# Substitutions in a nanobody against a Paenibacillus thioredoxin

The target, a Paenibacillus thiol-disulfide isomerase/thioredoxin: MNRIDNQQQFQDEIAQDKYTIMKFDATWCPDCKNLDRFIGDIVSEHKDKSFFAVDSEQFDTLAEKYDVRGIPSLLVFRNGQKLDHLHSKFAKTPTQIREYLNKLAVSSAGK

The starting nanobody: QVQLVESGGGLVQPGGSLRLSCAASGFTFGYDGIQYLGWFRQAPGQGLEAVAAISPETGYTYYADSVKGRFTISRDNSKNTLYLQMNSLRAEDTAVYYCAAAPRGSYSPLRPSTYWGQGTLVTVSS

Backbone model:
């Protein structure tokens, strides 16, 4: 999963006319490290979406702006707008992440 | 009042062991306002390093690569105490060790809302 290197990149990626998933994390975060063990396979299942990791310590102003209250969190963007937020309480297992992302794909397809 | 008090530091020879304790008061480890518990250290002339962390909700742990296989983080909820078991100690483990409790909304140990202990000195020397 590619990481966000600067704030302009973050703004450019969320502006795309496709779902962009921003995963907010931190290096020391135990639940984030566990997520990293399995998220790669799930990302490969969702090639219609873009996925980026965002270091919440480096980008604390973005984390504050988008109400990141715990990590890891998945934030969903399209056309510059935050559309949805999977809070850290519900972002623990492969099943939780897969079910969440599959529901997004179904909702997008049904528009 | 939230307080964190470390103990168990001291002088030990290389290859030795120490067990650090962090007694918490003013909250319980099962309180959902605390997202992560951890140990951080600062060696002379160095910045702050995350050593180990544990998620009270999930039990998942983090260890710095430099301590993997030698240190173990654990907690005892009945005693409201966090532990760091340090085995096979090396001179480079010499540092002040801090206990930290990160509340909800904290995603950095440097945020003002993080609770810190006073630190306990560990010296590994012949």
């Amino acid at each position: 999963m590619n990481r966000i290197d600067n704030q302009q990149q973050f703004q450019d990626e969320i502006a795309q006319d496709k779902y962009t998933i921003m995963k907010f994390d931190a290096t020391w975060c135990p639940d984030c490290k566990n997520l990293d063990r399995f998220i790669g396979d799930i990302v490969s299942e969702h090639k219609d979406k873009s996925f980026f990791a965002v270091d919440s310590e480096q980008f604390d102003t973005l984390a504050e702006k988008y109400d990141v209250r715990g990590i890891p969190s998945l934030l969903v963007f399209r056309n510059g707008q935050k559309l949805d937020h999977l809070h850290s309480k519900f972002a623990k297992t492969p099943t939780q992440i897969r079910e969440y992302l599959n529901k997004l794909a179904v909702s997008s397809a049904g528009k | 009042q939230v307080q964190l008090v470390e103990s168990g530091g001291g002088l030990v020879q290389p290859g030795g062991s120490l067990r650090l304790s962090c007694a918490a008061s003013g909250f319980t480890f099962g309180y959902d306002g605390i997202q992560y518990l951890g140990w951080f250290r600062q060696a002379p002339g160095q910045g702050l390093e995350a050593v180990a962390a544990i998620s009270p909700e999930t039990g998942y742990t983090y260890y710095a690569d430099s301590v993997k296989g030698r240190f173990t983080i654990s907690r005892d909820n009945s005693k409201n105490t966090l532990y760091l078991q340090m085995n096979s100690l090396r001179a480079e483990d010499t540092a002040v060790y801090y206990c930290a409790a990160a509340p909800r909304g904290s995603y950095s140990p440097l945020r003002p809302s993080t609770y810190w202990g006073q630190g306990t000195l560990v010296t590994v020397s012949s």

The site included the target's Trp28-Cys29-Pro30-Asp31 stretch, an acidic patch from Glu57 to Glu64, and the Arg69-Gly70-Ile71 loop. Binder Tyr36 in CDR1 and Tyr60 and Tyr62 in CDR2 surrounded the first stretch, while CDR3 reached across the patch and loop.

All structures and binding changes here were computed, not measured. Each design was made from the baseline, the best binder up to that point, and only improvements were carried forward.

## Q35E

Q35E kept predicted affinity at baseline. In CDR1, glutamate preserved glutamine's hydrogen bond to target Ser88, which either side chain can accept. Packing against target Gly70 was lost at no apparent cost.

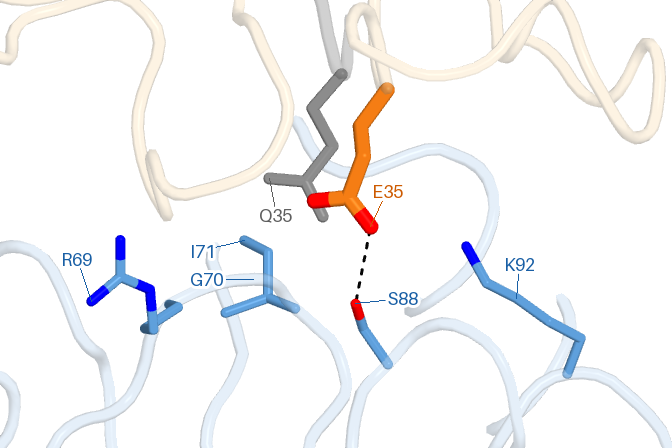
Q35E is shown near target Gly70 and Ser88, with the old side chain gray, the new orange and target residues blue. In every panel, a dashed line is a polar contact in that particular model; the discussion ignores those that don't recur across predictions.

## Q35Y/Y107G

The predicted effect of Q35Y/Y107G was a reduction in binding. Binder Gln35 had contacted target Gly70 and Ser88, and Tyr107 in CDR3 had rested against target Ser56, Asp60, Ala63 and Ile71. Glycine offers no side chain for such packing, but the variant could not be placed reliably, and neither substitution could be singled out.

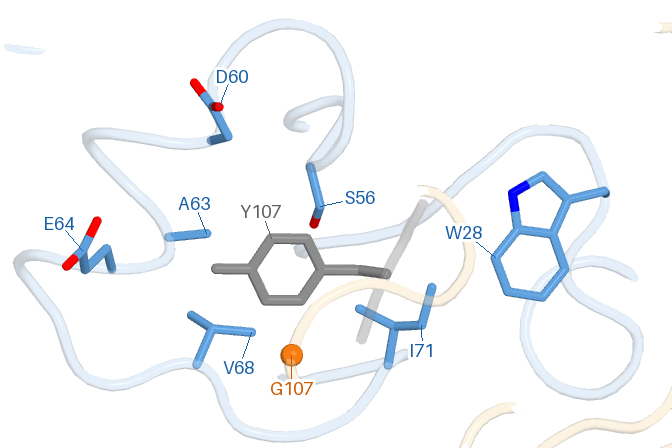
Y107G is overlaid on the baseline's pose, beside target Ser56, Asp60, Ala63 and Ile71.

## P109I

Of the baseline and the P109I variant, the better predicted binder was the variant, which became the baseline. This CDR3 position still lay against target Trp28 and gained a backbone hydrogen bond to target Glu57, plausibly because isoleucine has the backbone NH that proline lacks. Binder Tyr107 also gained a backbone hydrogen bond to target Ser56 and contact with Val68.

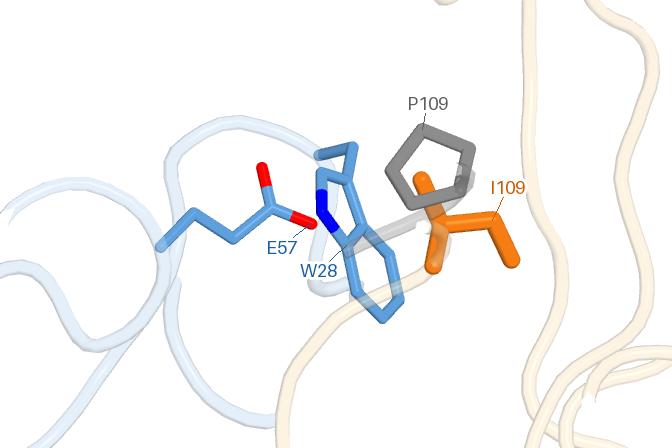
P109I is shown with target Trp28 and Glu57.

## Y60H/Y62L

Y60H/Y62L left modelled affinity about unchanged. Binder His60 stayed against target Pro30 and Asn34, but hydrogen-bonded to Asp31 instead of Asn34. Binder Leu62 lost target Thr27 while still covering Trp28, Pro30 and Lys33. Amid other gains and losses, smaller side chains apparently served this CDR2 surface adequately.

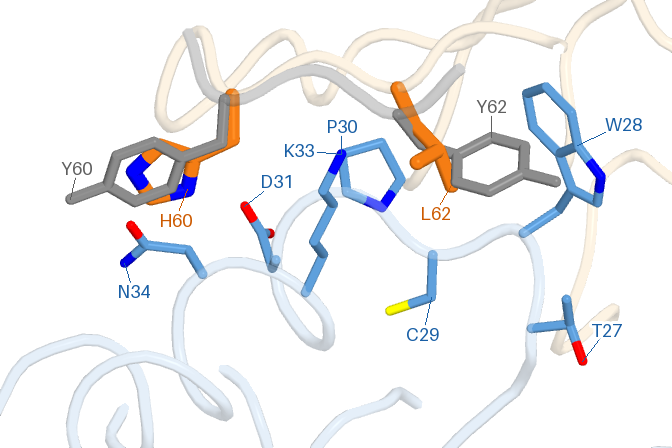
Y60H/Y62L is shown with target Trp28, Pro30, Asp31 and Asn34.

## Y36K/Y107M

The effect of Y36K/Y107M on computed binding was a large reduction. Binder Tyr36 had spanned target Trp28 through Asp31, hydrogen-bonding to Asp31 and the Ile71 backbone, while binder Tyr107 had covered target Ser56, Asp60, Ala63 and Val68. Flexible chains may have replaced these rings poorly, though no reliable structure emerged to show it.

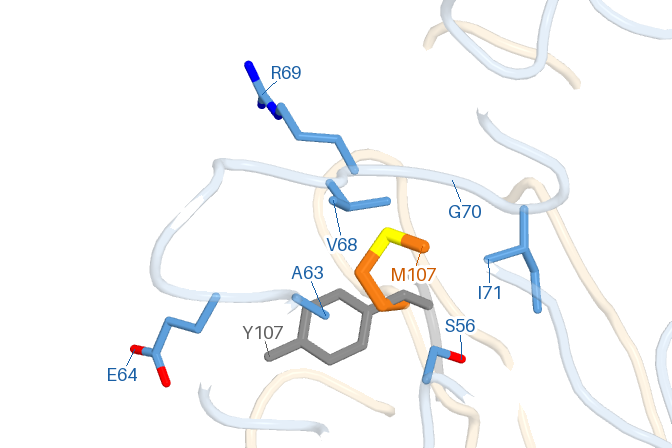
Y107M is shown with target Ser56, Ala63 and Val68.

## Y36N

Between the baseline and Y36N, the prediction favored the baseline. Of tyrosine's contacts, asparagine kept only target Trp28, probably being too short to bridge Asp31 and Ile71. The backbone hydrogen bonds from binder Tyr107 and Ile109 also disappeared.

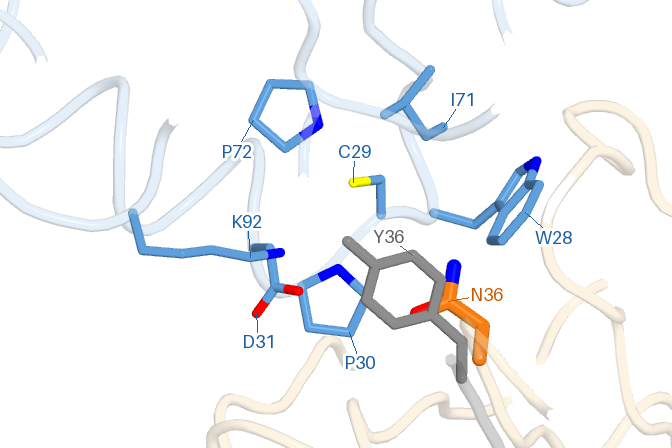
Y36N is shown with target Trp28, Asp31 and Ile71.

## L110R

L110R raised predicted affinity and joined the baseline. Both side chains at this CDR3 position only grazed target Glu57. Binder Gly105 gained a backbone hydrogen bond with target Gly70, while binder Ser108 lost its packing on target Glu57. A positive charge near the acidic patch may have helped, but no salt bridge appeared here in this structure.

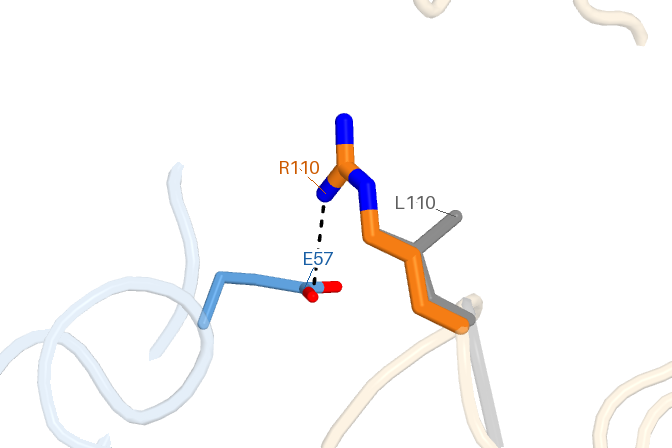
L110R is shown beside target Glu57.

## Q35E on the P109I/L110R background

Judged against this baseline, the predicted effect of Q35E was neutral. Glutamate kept the hydrogen bond to target Ser88, lost the one to the Ile71 backbone and formed a salt bridge with Lys92. Gaining a charge pair may have offset losing glutamine's hydrogen-bond donor.

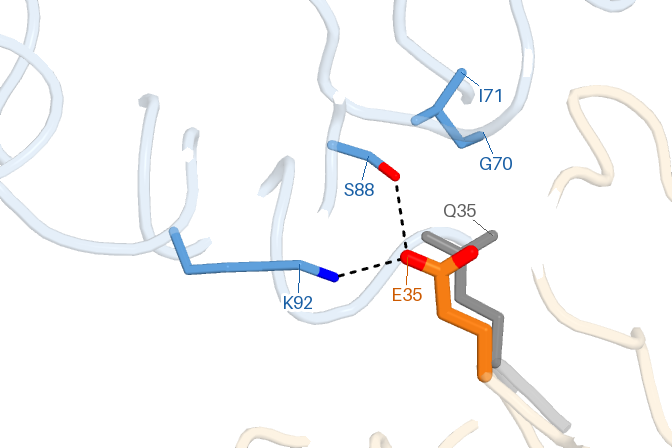
Q35E is shown with target Ile71, Ser88 and Lys92.

## Y60I/Y107F

Of the baseline and Y60I/Y107F, the baseline was by far the better predicted binder. Binder Ile60 lost contact with target Asp31 and the hydrogen bond to Asn34. Binder Phe107, lacking a hydroxyl, lost the hydrogen bond to target Glu64, along with the backbone bond to Ser56 and contact with Asp60. Binder Ile109 also left target Trp28. The losses may have added up, but their shares could not be separated.

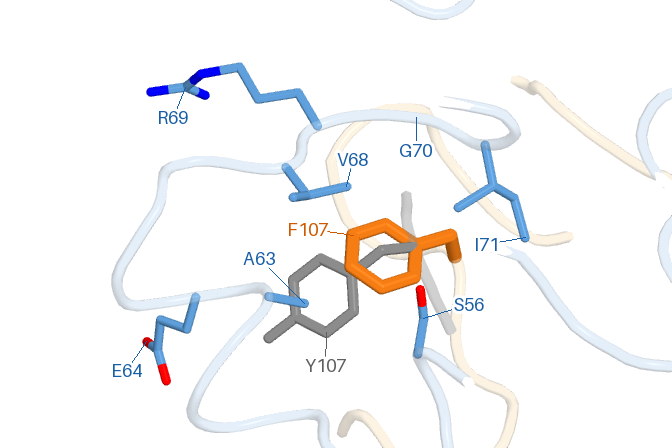
Y107F is shown with target Ser56, Ala63, Glu64 and Val68.

## Q35R

Q35R lowered modelled affinity. Arginine retained the hydrogen bond to target Ser88 but lost the one to Ile71 and brought positive charge close to Lys92. These costs probably outweighed new links from the binder's own Glu57 to target Lys92 and from binder Arg110 to the backbone of target Glu57.

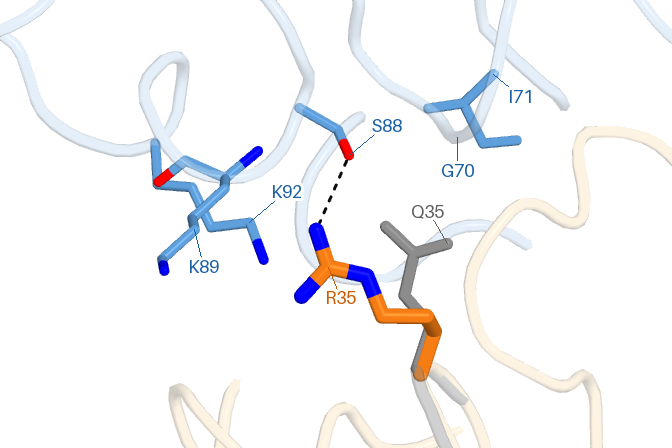
Q35R is shown with target Ile71, Ser88 and Lys92.

## S106R

The predicted effect of S106R was a large reduction in binding. In CDR3, serine had brushed target Gly70 and Ile71, whereas arginine brushed Arg69. Binder Gly105 switched its backbone partner from target Gly70 to Arg69, binder Tyr107 lost packing against target Ser56, and binder Ser108 lost its hydrogen bond to target Glu57. The bulkier residue seemed to displace its neighbors.

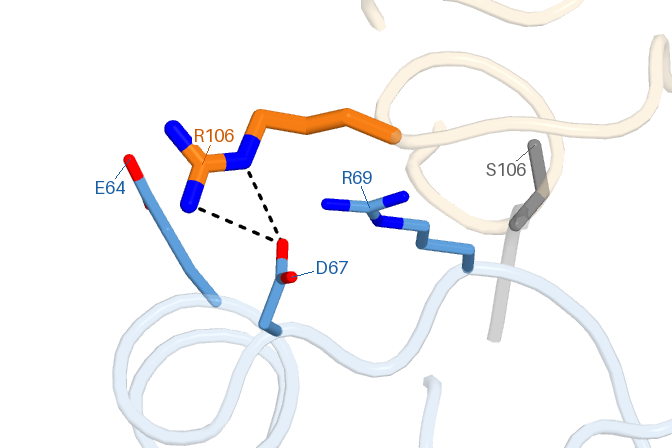
S106R is shown near target Glu64, Asp67 and Arg69, with the old binder overlaid on the new pose.

## R111F

Compared with R111F, the baseline was expected to bind better. Arg111 in CDR3 had formed a salt bridge with target Glu64, whereas phenylalanine found no lasting contact. An uncharged ring presumably offered little to this acidic surface.

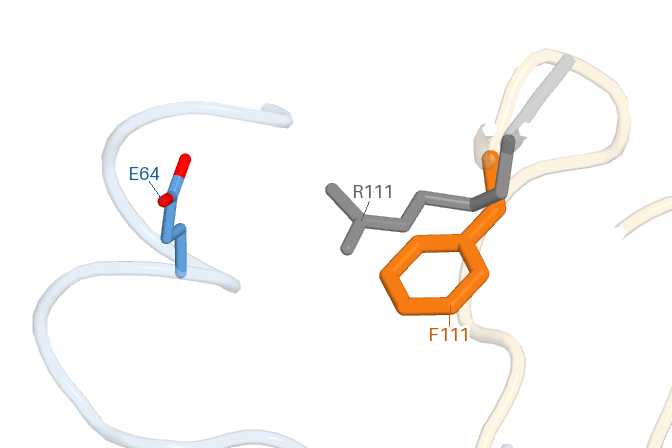
R111F is shown beside target Glu64.

## S106Y/S108G

S106Y/S108G lowered computed affinity. Binder Tyr106 skimmed target Arg69 instead of Gly70 and Ile71, and binder Gly108 lost serine's hydrogen bond to target Glu57. Binder Gly105 again switched to target Arg69, and binder Tyr107 traded target Asp60 for Arg69. Added bulk, the missing hydroxyl or both could have been responsible.

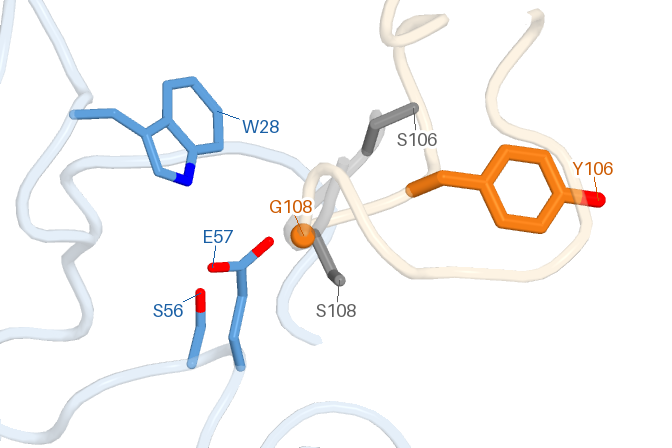
S106Y/S108G is shown with target Trp28, Ser56 and Glu57.

## Y60N/A102I

The predicted effect of Y60N/A102I was an improvement, and both substitutions were carried forward. Binder Asn60 remained against target Pro30 and Asn34, with its hydrogen bond now going to Asp31 rather than Asn34. In CDR3, Ile102 reached target Trp28, where alanine had made no stable contact, and Arg110 gained a hydrogen bond to the target's Glu57 backbone. Covering more of the hydrophobic indole was a plausible benefit, though neither substitution was tested alone.

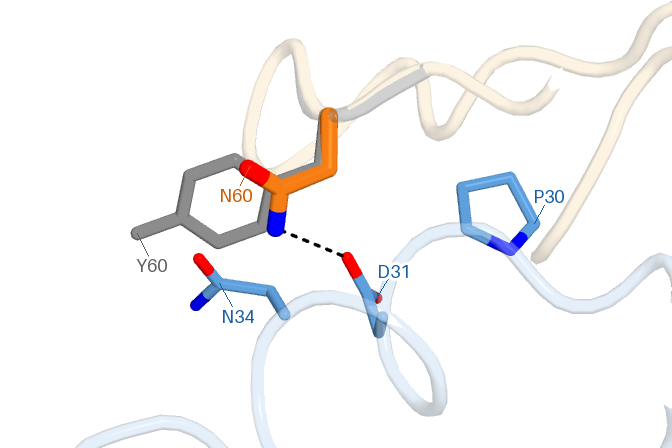
Y60N is shown with target Pro30, Asp31 and Asn34.

## S108H/R110Y

Between the new baseline and S108H/R110Y, the prediction strongly favored the baseline. Binder His108 lay against target Glu57 without serine's hydrogen bond, and binder Tyr110 lost arginine's salt bridge and hydrogen bond to that same residue. Contacts at binder Gly105 and Tyr107 shifted too, suggesting a wider disturbance of CDR3.

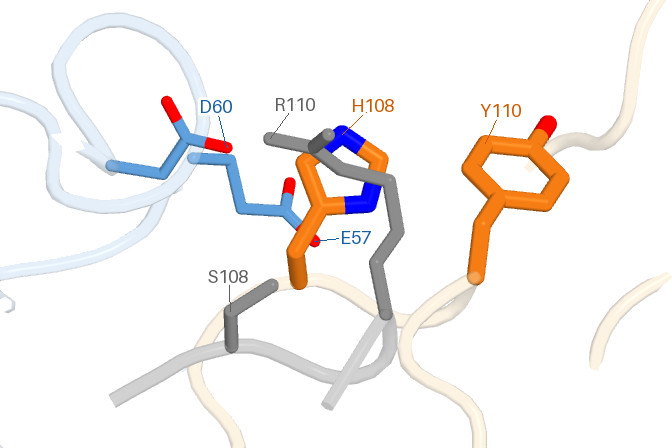
S108H/R110Y is shown with target Glu57 and Asp60.

## Y107V/R110H

Y107V/R110H kept predicted affinity near baseline. Binder Val107 held the backbone bond to target Ser56 but exchanged Asp60, Ala63 and Glu64 for Arg69, Gly70 and Ile71. Binder His110 lost arginine's bonds to target Glu57, while binder Arg111 gained a salt bridge with target Asp60. The new contacts may have compensated for the old.

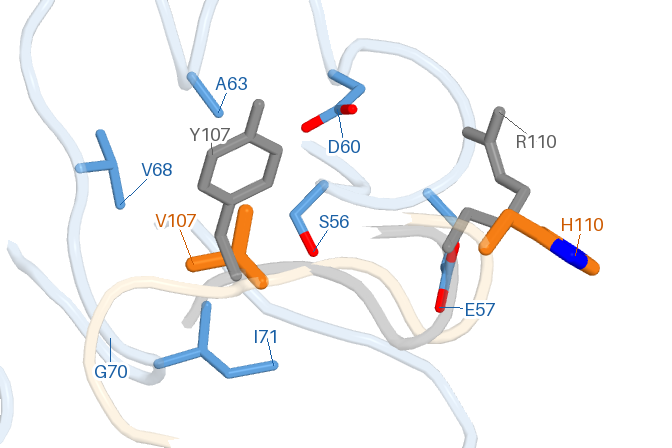
Y107V/R110H is shown with target Ser56, Glu57, Val68 and Ile71.

## G30D/N60Y

The modelled effect of G30D/N60Y on binding was neutral. Position 30 in CDR1 made no consistent contact before or after. Restoring binder Tyr60 kept the packing on target Pro30 and Asn34 and moved the hydrogen bond from Asp31 back to Asn34. This hinted, without proof, that A102I had supplied the earlier gain.

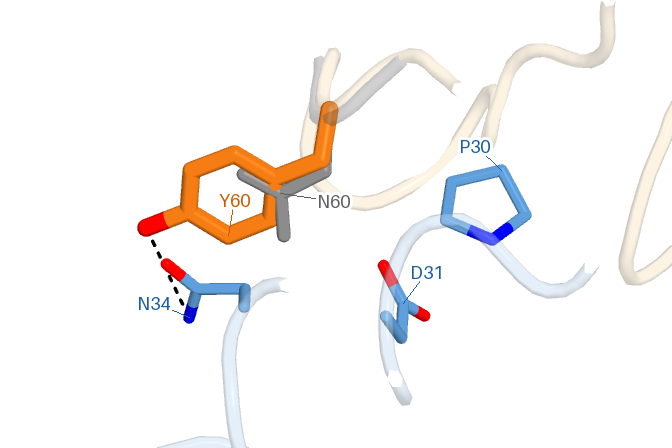
N60Y is shown with target Pro30, Asp31 and Asn34.

## The final design: Y60N/A102I/P109I/L110R

The best design, predicted to bind far better than the starting nanobody, was: QVQLVESGGGLVQPGGSLRLSCAASGFTFGYDGIQYLGWFRQAPGQGLEAVAAISPETGNTYYADSVKGRFTISRDNSKNTLYLQMNSLRAEDTAVYYCAAIPRGSYSIRRPSTYWGQGTLVTVSS

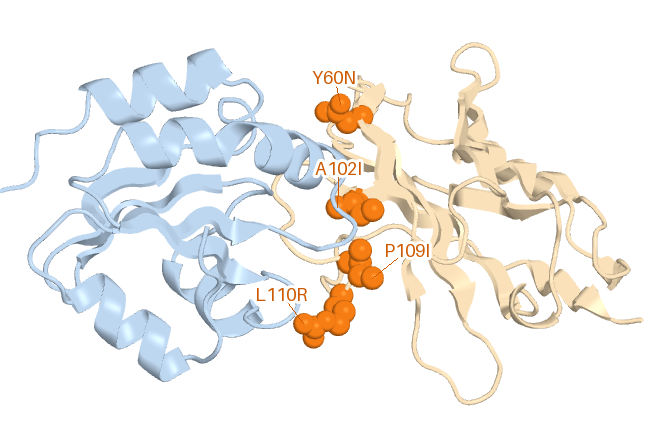
The final complex is shown with the target pale blue, the binder pale orange and the substituted side chains as orange spheres.

## What this target wanted from a binder

The predictions favored hydrophobic cover over target Trp28 and Pro30, supplied by binder Tyr36, Tyr62, Ile102 and Ile109, with hydrogen bonds to target Asp31 alongside. Tyrosine suited binder position 36, apparently by combining a broad ring with a far-reaching hydroxyl. Position 60 accepted tyrosine, histidine or asparagine, all capable of hydrogen bonding, and position 35 accepted glutamine or glutamate.

At the acidic patch, the predictions favored positive charge at binder positions 110 and 111, serine at 108, and backbone hydrogen bonds from 107 and 109. Tyrosine packed broadly at 107, although valine was tolerated together with His110.

They argued against shortening binder Tyr36, placing arginine at 35 near target Lys92, replacing binder Arg111 with phenylalanine, or enlarging binder Ser106, where even a residue with little direct contact seemed to influence how the loop sat.